# Fitting a minibinder to a charged face of polyketide cyclase

How can a small protein grip a surface that already interacts well with water? This site on the target, a polyketide cyclase, mixes acidic and basic side chains with glycine-rich stretches and a few aromatic rings. A binder must compensate for the water it strips from each polar group while fitting closely against the rest.

All structures here come from a model, and every effect on binding is computed from those structures rather than measured.

Target sequence: MANILHRVGIKTSPESVYRALSTREGLAAWWTTKTRGESAVGGRLKFRFCDTGGAEIGGFDMKVLDLTPARKVLWQVVDGPEEWIGTSISFELKQEGDYTVVLFKHMGWKEPVEFMYHCSTKWAVFLLSLKSLLETGHGSPSPHDVKIDNWN

Starting binder, 93 residues: GDDDDDDYYDYTEEEIERSYERAKRIFRDFLRKNRGASSYRELRRALSFEEKHAAWLFRRLYRYRPRRGYRRGEDEEEDERLYRIAREILRNR

Computed backbone of the complex, before any changes:
């Protein structure tokens, strides 16, 4: 079993980071403009990713397991790529000086496959989109995210 | 859930058509290059990430498929055949 782990620091309050992670409007501003569903414990969030021509290229659904204000967001993947189903995604927040540090985990991958490598880099891209949103007012959600390879 | 039927109502008709046609093309091309496969299990093992997602998406969008007189090798029989194969390859219950 393998996990994707990232650390990013964002010069804003933990409350602002939490809102960006826990609301549809926030998620749409850094991750994908095609964010639907309900960001509440027990709710289901639905994310779809498109190319610039509007054709869907990917998507997943999350069950929201934990929303602890200014501290933690936890999702479980319930639909999407087979390798993602049953994995968990967490954002844990702590304040260190002027930074809110985000400890990101995508946990429970059955094995390290090439798709996991790709997803690790895409998570880094989107975490930098989150940082840019909160520090400058402008994120780069899908379909305007950085493309990293032949899989988007 | 019930929201699955509504997953795409914020898409335009053009977005649905582009999504469906892209997913179908990728999956059809995958099947063509794997004509030598002897089982759905062999096909499932041969899918790349992109091809797996395209098959999954094609299966989901089949109910929304464009009906605007598509006859250039993309007739109803071919789409139905591709759909049945996608269902079998992705069966995971």
């Amino acid at each position: 079993m393998a996990n994707i782990l990232h650390r990013v620091g964002i010069k804003t309050s933990p409350e602002s980071v939490y809102r960006a992670l826990s609301t549809r409007e926030g998620l749409a501003a850094w991750w994908t403009t095609k964010t639907r569903g309900e960001s509440a414990v027990g709710g289901r969030l639905k994310f779809r990713f498109c190319d610039t021509g509007g054709a869907e290229i990917g998507g997943f659904d999350m069950k929201v397991l934990d929303l602890t204000p200014a501290r933690k967001v936890l999702w479980q993947v319930v639909d999407g790529p087979e390798e993602w189903i049953g994995t968990s995604i967490s954002f844990e927040l702590k304040q260190e000086g002027d930074y809110t540090v985000v400890l990101f985990k995508h946990m429970g991958w059955k094995e390290p496959v090439e798709f996991m490598y790709h997803c690790s880099t895409k998570w880094a891209v989107f975490l930098l989109s989150l940082k840019s949103l909160l520090e400058t007012g402008h994120g780069s959600p899908s379909p305007h995210d950085v493309k990293i390879d032949n899989w988007n | 859930g019930d929201d699955d039927d509504d997953d795409y109502y914020d898409y335009t008709e053009e977005e649905i058509e582009r999504s469906y046609e892209r997913a179908k093309r990728i999956f059809r091309d995958f099947l063509r290059k794997n004509r030598g496969a002897s089982s759905y299990r062999e096909l499932r093992r041969a899918l790349s990430f992109e091809e797996k997602h395209a098959a999954w998406l094609f299966r989901r969008l089949y109910r929304y498929r464009p009906r605007r007189g598509y006859r250039r090798g993309e007739d109803e029989e071919e789409d139905e055949r591709l759909y049945r194969i996608a269902r079998e390859i992705l069966r995971n219950r």

Each mutant is built on and compared with the baseline, the best design so far. Residues belong to the binder unless marked as the target's.

## Tyr9→Glu and Phe49→Tyr

Loop residue Tyr9 rests against target Arg36, while Phe49 in helix 3 touches target Pro81, Phe115 and Trp151. How do these mutations change affinity for the target?

They probably raise it, and both enter the baseline. Glu9 forms a salt bridge with target Arg36, while Tyr49 keeps only target Phe115. The new charge pair is a plausible cause, though neither mutation is tested alone.

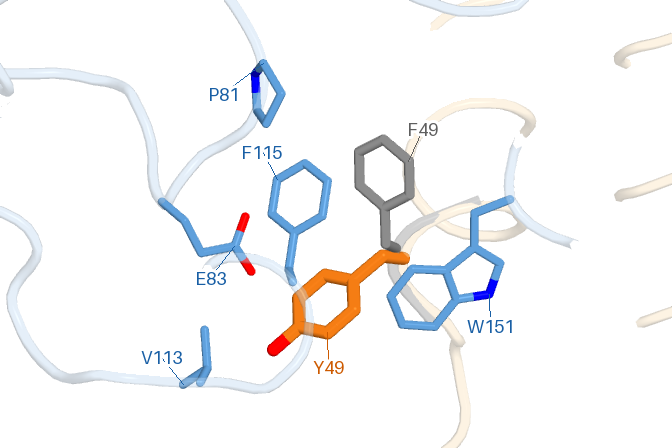
Phe49→Tyr near target Pro81, Phe115 and Trp151, with the old side chain gray, the new one orange and target residues blue. Only one of the repeated predictions is pictured each time, with dashes for its possible hydrogen bonds; a bond that most other predictions lack is treated as absent in the text.

## Asp6→Gln, Asp10→Glu and Glu50→Leu

In the loop, Asp6 makes a backbone hydrogen bond to target Arg36, which Asp10 also touches. Glu50 in helix 3 grazes target Asn150 and Trp151. True or false: these mutations would cost the binder some binding.

True; predicted binding falls sharply, and the baseline stays. The mutant cannot be placed reliably on the target, so its contacts cannot show which mutation is responsible.

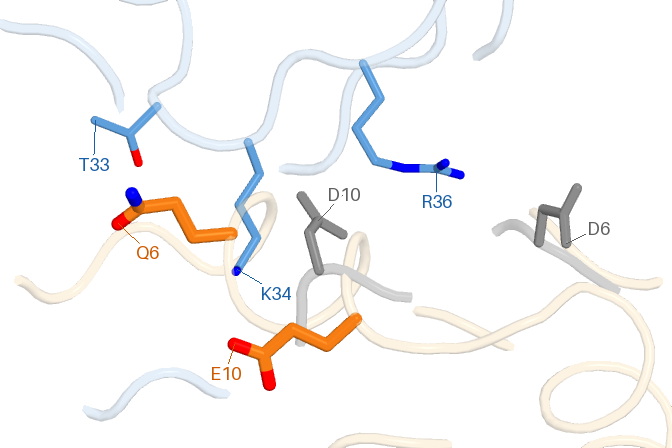
Asp10→Glu and Asp6→Gln, overlaid on the baseline's pose near target Thr33, Lys34 and Arg36.

## Glu9→Asn and Leu57→Phe

Glu9 pairs with target Arg36, and Leu57 in helix 3 lies against target Glu56. Do these mutations leave binding unchanged?

No, modelled binding goes far down, and both are dropped. Asn9 hardly reaches target Arg36, while Phe57 spreads over target Glu56, Ile57 and Gly58. The lost salt bridge or an ill-fitting ring could be responsible; broader contact alone is no guarantee of a better interface.

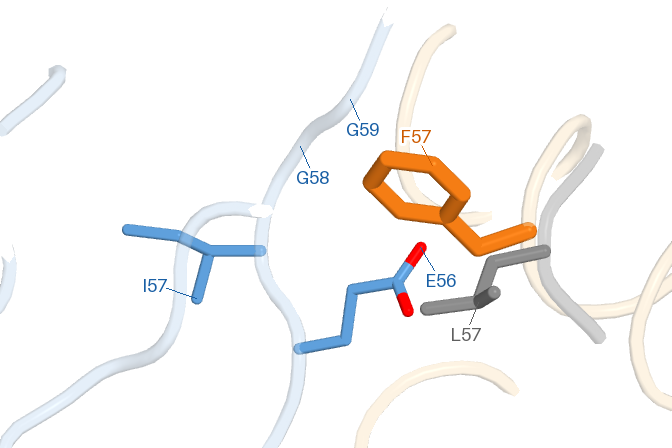
Leu57→Phe beside target Glu56, Ile57, Gly58 and Gly59.

## Arg18→Met and Arg60→Lys

Arg18 in helix 1 touches target Gly53 and Ala55, hydrogen-bonding to the glycine's backbone. Arg60 in helix 3 forms a salt bridge with target Asp79. Does this mutant outperform the baseline at binding?

No, they are predicted to perform alike, so the baseline stands. Met18 keeps the packing without the hydrogen bond, suggesting that bond contributes little. Lys60 keeps the salt bridge, though it sits near the similarly charged target Arg48.

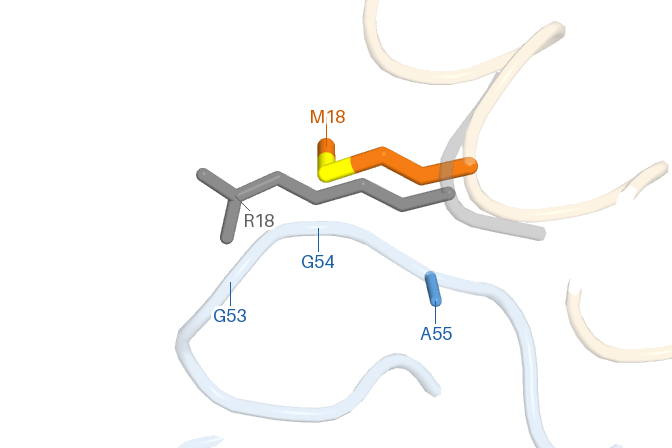
Arg18→Met beside target Gly53, Gly54 and Ala55.

## Glu15→Leu

Glu15 in helix 1 forms a salt bridge with target Lys34 and touches target Gly54. How does leucine here change affinity?

It probably lowers it greatly, and is not kept. No dependable bound arrangement emerges. Leucine cannot pair with lysine's charge, so the salt bridge may be important for positioning this helix.

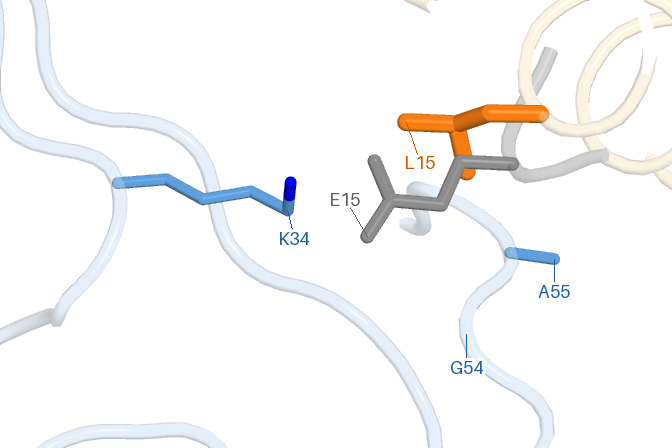
Glu15→Leu near target Lys34, Gly54 and Ala55.

## Tyr11→Ala and Arg44→Tyr

Loop residue Tyr11 nestles among target Lys34, Arg48, Cys50 and Glu56, hydrogen-bonding to the last. Arg44 in helix 2 forms a salt bridge with target Glu82. True or false: this pair would weaken binding.

True, much of the predicted binding is lost, and the baseline remains. Ala11 makes no lasting contact, whereas Tyr44 hydrogen-bonds to target Glu82. Removing the well-connected ring at position 11 seems the likelier cause.

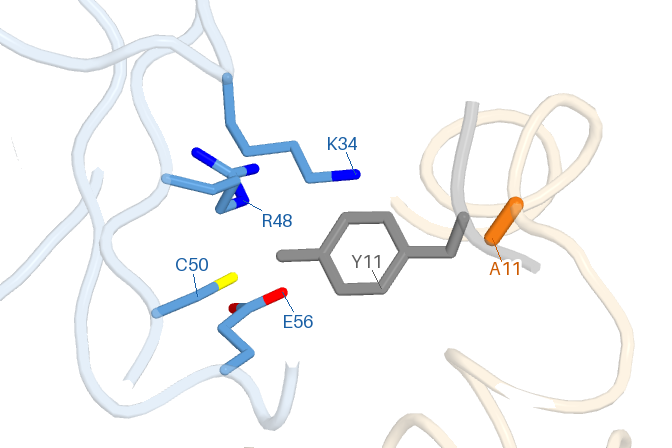
Tyr11→Ala among target Lys34, Arg48, Cys50 and Glu56.

## Tyr49→Phe and Arg60→Lys

Tyr49 leans on target Phe115, and Arg60 pairs with target Asp79. Do these mutations leave binding unchanged?

Yes, computed binding is about the same, and neither is adopted. Phe49 touches target Pro81 as well as Phe115, while Lys60 has no stable partner. The effects may both be small, or they may cancel.

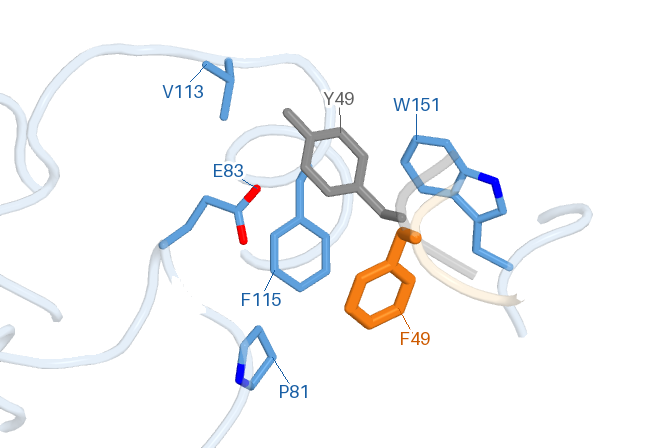
Tyr49→Phe near target Pro81, Phe115 and Trp151.

## Asp3→Gln and Glu15→Pro

Loop residue Asp3 holds target Lys46 through packing, a salt bridge and a backbone hydrogen bond. Glu15 engages target Lys34 and Gly54. Does this mutant bind better than the baseline?

No, it is predicted to underperform badly, and is discarded. Its position on the target is uncertain. Both mutations remove a lysine's acidic partner, and proline may also distort helix 1. The earlier leucine result suggests that losing Glu15 could be enough.

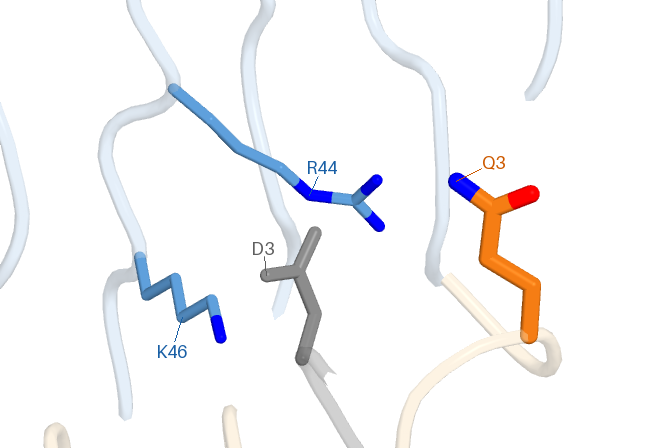
Asp3→Gln, overlaid on the baseline's pose near target Arg44 and Lys46.

## Asp3→Asn and Arg22→Pro

Asp3 pairs with target Lys46, while Arg22 in helix 1 lies across target Ala55 and Ile57. How do these mutations change affinity?

They probably lower it steeply, so the baseline holds. Neither new residue keeps a steady contact, and the binder's loop contacts rearrange, with Tyr11 leaving target Lys34. Proline lacks the backbone hydrogen that helices use for bonding, making it a suspect alongside the lost charge at position 3.

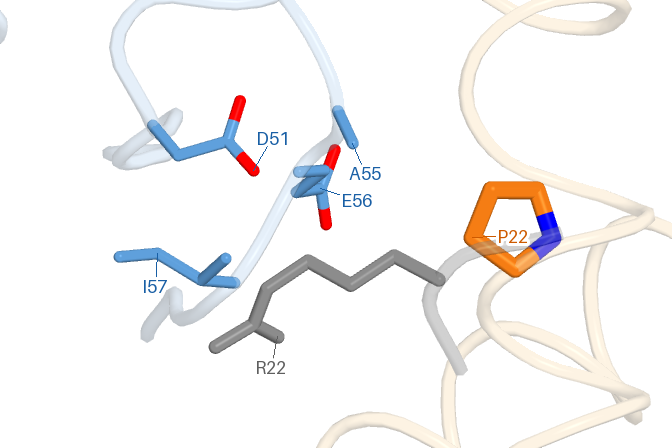
Arg22→Pro near target Asp51, Ala55, Glu56 and Ile57.

## Arg44→Tyr

Arg44 reaches from helix 2 to form its salt bridge with target Glu82. True or false: tyrosine here, on its own, would cost some binding.

False; predicted binding increases, and Tyr44 joins the baseline. It both hydrogen-bonds to target Glu82 and packs against it, which may be worth more than a charge pair competing with water. This also points to Tyr11→Ala as the cause of the earlier double mutant's loss.

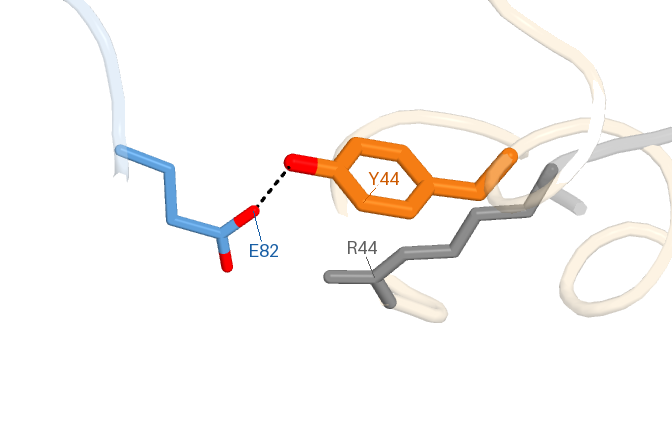
Arg44→Tyr beside target Glu82.

## Asp6→Glu and Leu57→Ser

Asp6 bonds through its backbone to target Arg36, and Leu57 touches target Glu56. Does this pair leave binding unchanged?

Yes, it is essentially unchanged in the model, and the baseline stays. Glu6 preserves the backbone bond. Ser57 gains a hydrogen bond to target Glu56 while His53 loses its own, perhaps an even trade.

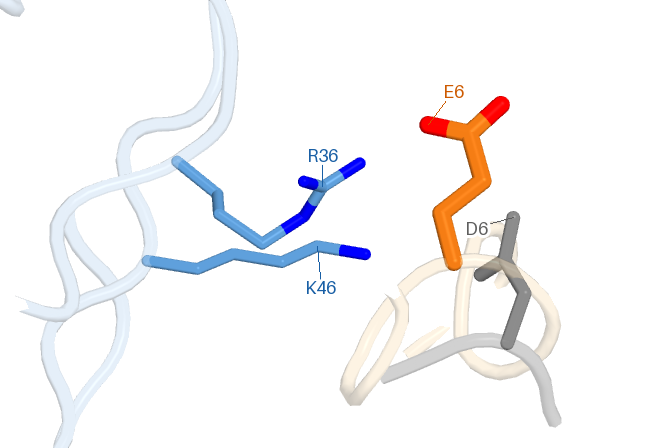
Asp6→Glu near target Arg36 and Lys46.

## Glu50→Gln and Leu57→Ser

Glu50 has no persistent target contact in this baseline, while Leu57 meets target Glu56. Does this mutant outperform the baseline?

No, their predicted binding is similar, and the pair is set aside. Gln50 hydrogen-bonds to the backbone of target Asn150 and touches target Trp151; Ser57 again bonds to target Glu56. These polar contacts may only repay the cost of displacing water.

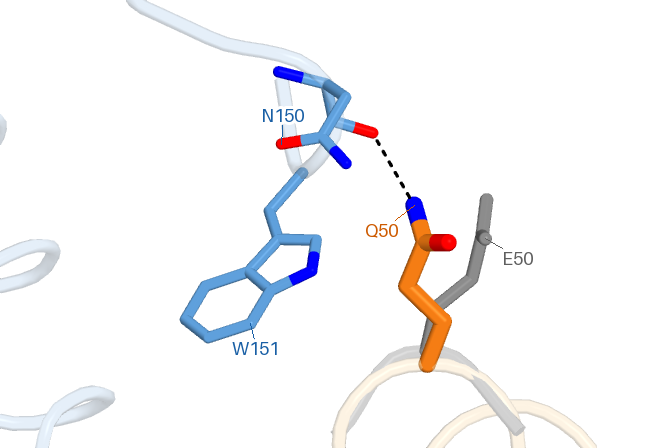
Glu50→Gln beside target Asn150 and Trp151.

## Leu57→Ser

Leu57 places a nonpolar side chain against the acidic target Glu56. How does serine alone change affinity?

It probably leaves it unchanged, so the baseline stands. Ser57 hydrogen-bonds to target Glu56, but His53 loses its bonds to that residue and to the backbone of target Ile57. Serine and histidine may be competing for the same partner.

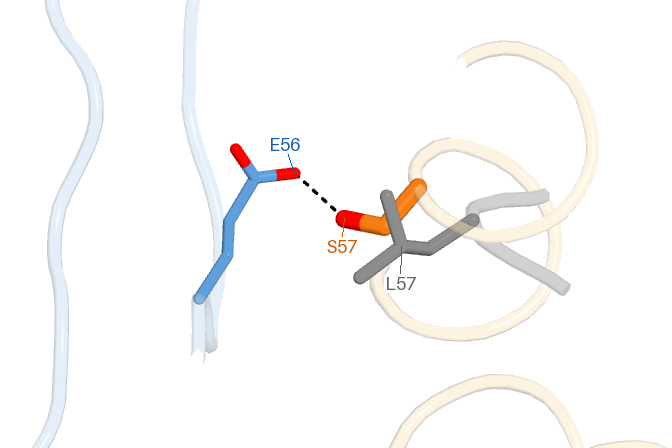
Leu57→Ser beside target Glu56.

## Tyr11→Gly

Tyr11 sits against target Lys34 and Cys50 and hydrogen-bonds to target Glu56. True or false: glycine here would cost binding.

True, the predicted loss is large, and Tyr11 stays. Gly11 has no lasting hold on the target. Glycine may also loosen the loop, but the similar result with alanine suggests that the missing ring and hydroxyl matter most.

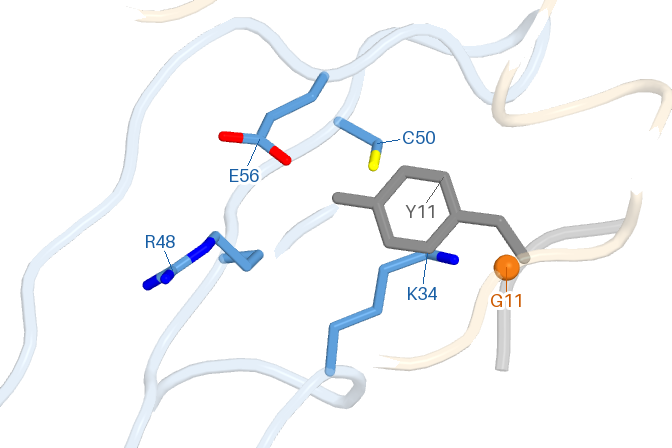
Tyr11→Gly among target Lys34, Arg48, Cys50 and Glu56.

## Glu50→Gln, His53→Met and Leu57→Ser

In helix 3, Glu50 lacks a steady partner and Leu57 touches target Glu56. His53 lies along target Glu56, Ile57 and Gly58, hydrogen-bonding to the glutamate and the isoleucine's backbone. Do these mutations leave binding unchanged?

No, predicted binding goes up, and all three are carried forward. Met53 settles against target Gly58 and Pro81, while Gln50 and Ser57 repeat their earlier contacts. Those two made little difference without Met53, so methionine appears decisive in this combination. Its flexible, nonpolar chain may suit the glycine and proline surface while Ser57 satisfies target Glu56.

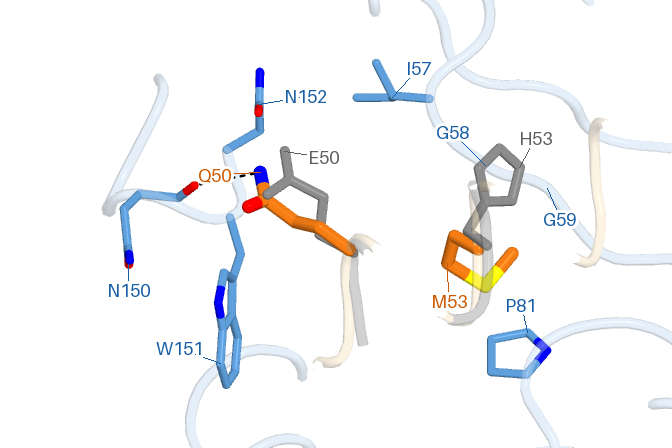
His53→Met and Glu50→Gln near target Ile57, Gly58, Pro81, Asn150 and Trp151.

## Asp7→Ala and Arg60→Lys

Loop residue Asp7 forms salt bridges with target Lys46 and Arg48. Arg60 pairs with target Asp79 but lies near the positive target Arg48. Does this mutant outperform the baseline?

Yes, it is predicted to bind better, and becomes the baseline. Ala7 rests on target Lys46, and neighbouring Tyr8 gains packing and a hydrogen bond with target Arg48. Lys60 keeps the salt bridge without the nearby like charge. Earlier mutants carrying Lys60 brought no gain, hinting that the loop change matters more, though neither mutation is isolated.

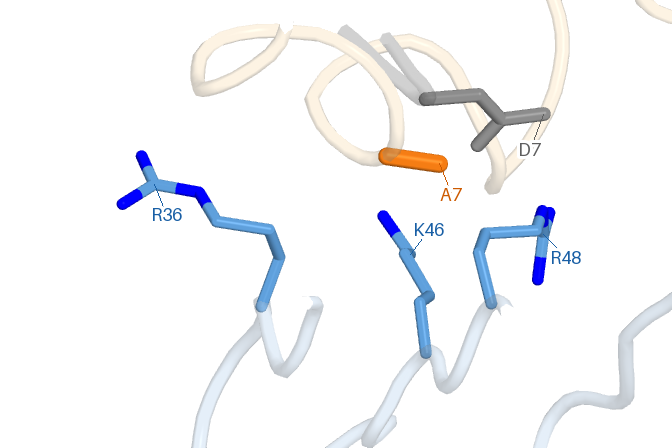
Asp7→Ala near target Arg36, Lys46 and Arg48.

## Asp6→Glu, Arg71→Pro and Gly73→Ser

Asp6 now forms a salt bridge with target Lys46. Arg71 in a loop and Gly73 in helix 4 have no regular target contact. How do these mutations change affinity?

They probably leave it about the same, and none is kept. Glu6 retains the salt bridge and adds a hydrogen bond to the backbone of target Gly37, while Pro71 and Ser73 remain unengaged. Either acid seems to serve at position 6.

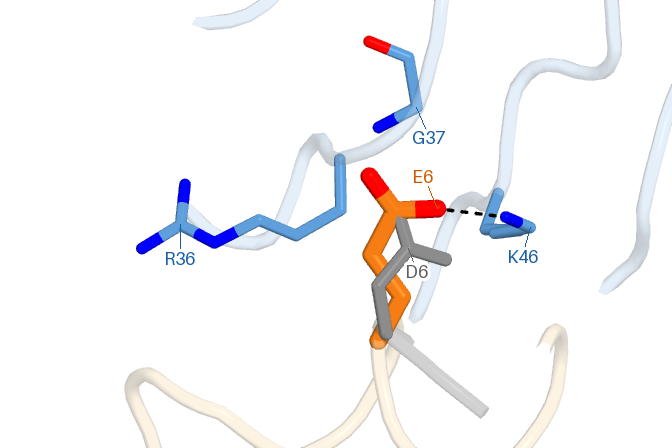
Asp6→Glu near target Arg36, Gly37 and Lys46.

## Tyr49→Pro and Ser57→Leu

Tyr49 lies against target Phe115 and Trp151, while Ser57 touches and hydrogen-bonds to target Glu56. True or false: these mutations would cost binding.

True; computed binding drops heavily, and both are rejected. Pro49 still touches both rings but may disturb helix 3. Leu57 keeps the packing without the hydrogen bond, which could matter more now that His53 is gone. Tyr11 also loses contact with target Arg48 and Cys50, suggesting a wider shift.

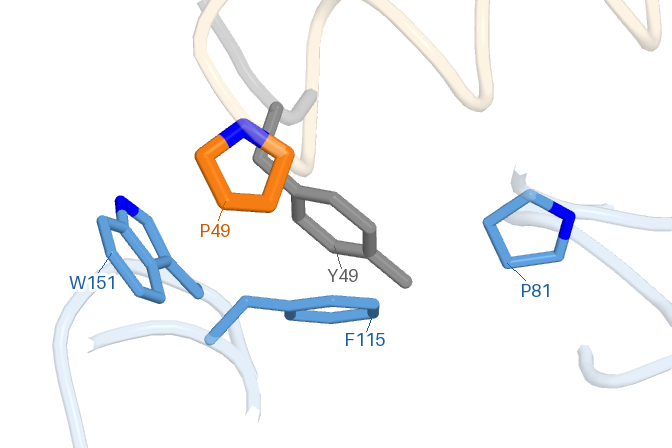
Tyr49→Pro near target Pro81, Phe115 and Trp151.

## The resulting design

The best design overall carries Asp7→Ala, Tyr9→Glu, Arg44→Tyr, Phe49→Tyr, Glu50→Gln, His53→Met, Leu57→Ser and Arg60→Lys. It is predicted to bind far better than the starting design, and its interface is modelled with confidence.

Final sequence: GDDDDDAYEDYTEEEIERSYERAKRIFRDFLRKNRGASSYRELYRALSYQEKMAAWSFRKLYRYRPRRGYRRGEDEEEDERLYRIAREILRNR

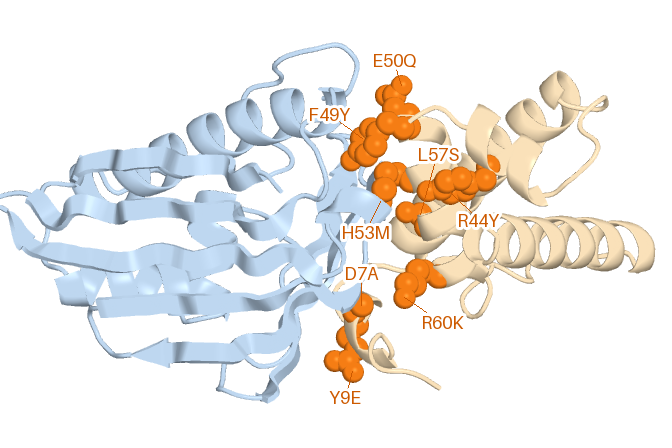
The whole final complex, with the target pale blue, the binder pale orange and side chains that differ from the start as orange spheres.

## What this target wants from a binder

The predictions most clearly favor keeping Tyr11, whose ring meets target Lys34, Arg48 and Cys50 while it hydrogen-bonds to target Glu56, and Glu15, the acidic partner of target Lys34. Acids at positions 3, 6 and 9 complement target Lys46 and Arg36, though their support comes from combined mutations. Alanine serves at position 7, so not every salt bridge needs preserving.

Along helices 2 and 3, the predictions favor tyrosine at 44 against target Glu82 and methionine at 53 over target Gly58 and Pro81, accompanied by hydrogen-bonding Gln50 and Ser57. Either tyrosine or phenylalanine appears to suit position 49 beside target Phe115. A positive side chain at 60 faces target Asp79, as does Trp56, whose contribution is untested.

The changes to avoid are stripping the side chain from position 11, replacing the acid at 15 with a nonpolar residue, and putting proline into the helices that meet the target. Every mutant with such a change shows a large predicted loss, although each proline comes with a second mutation.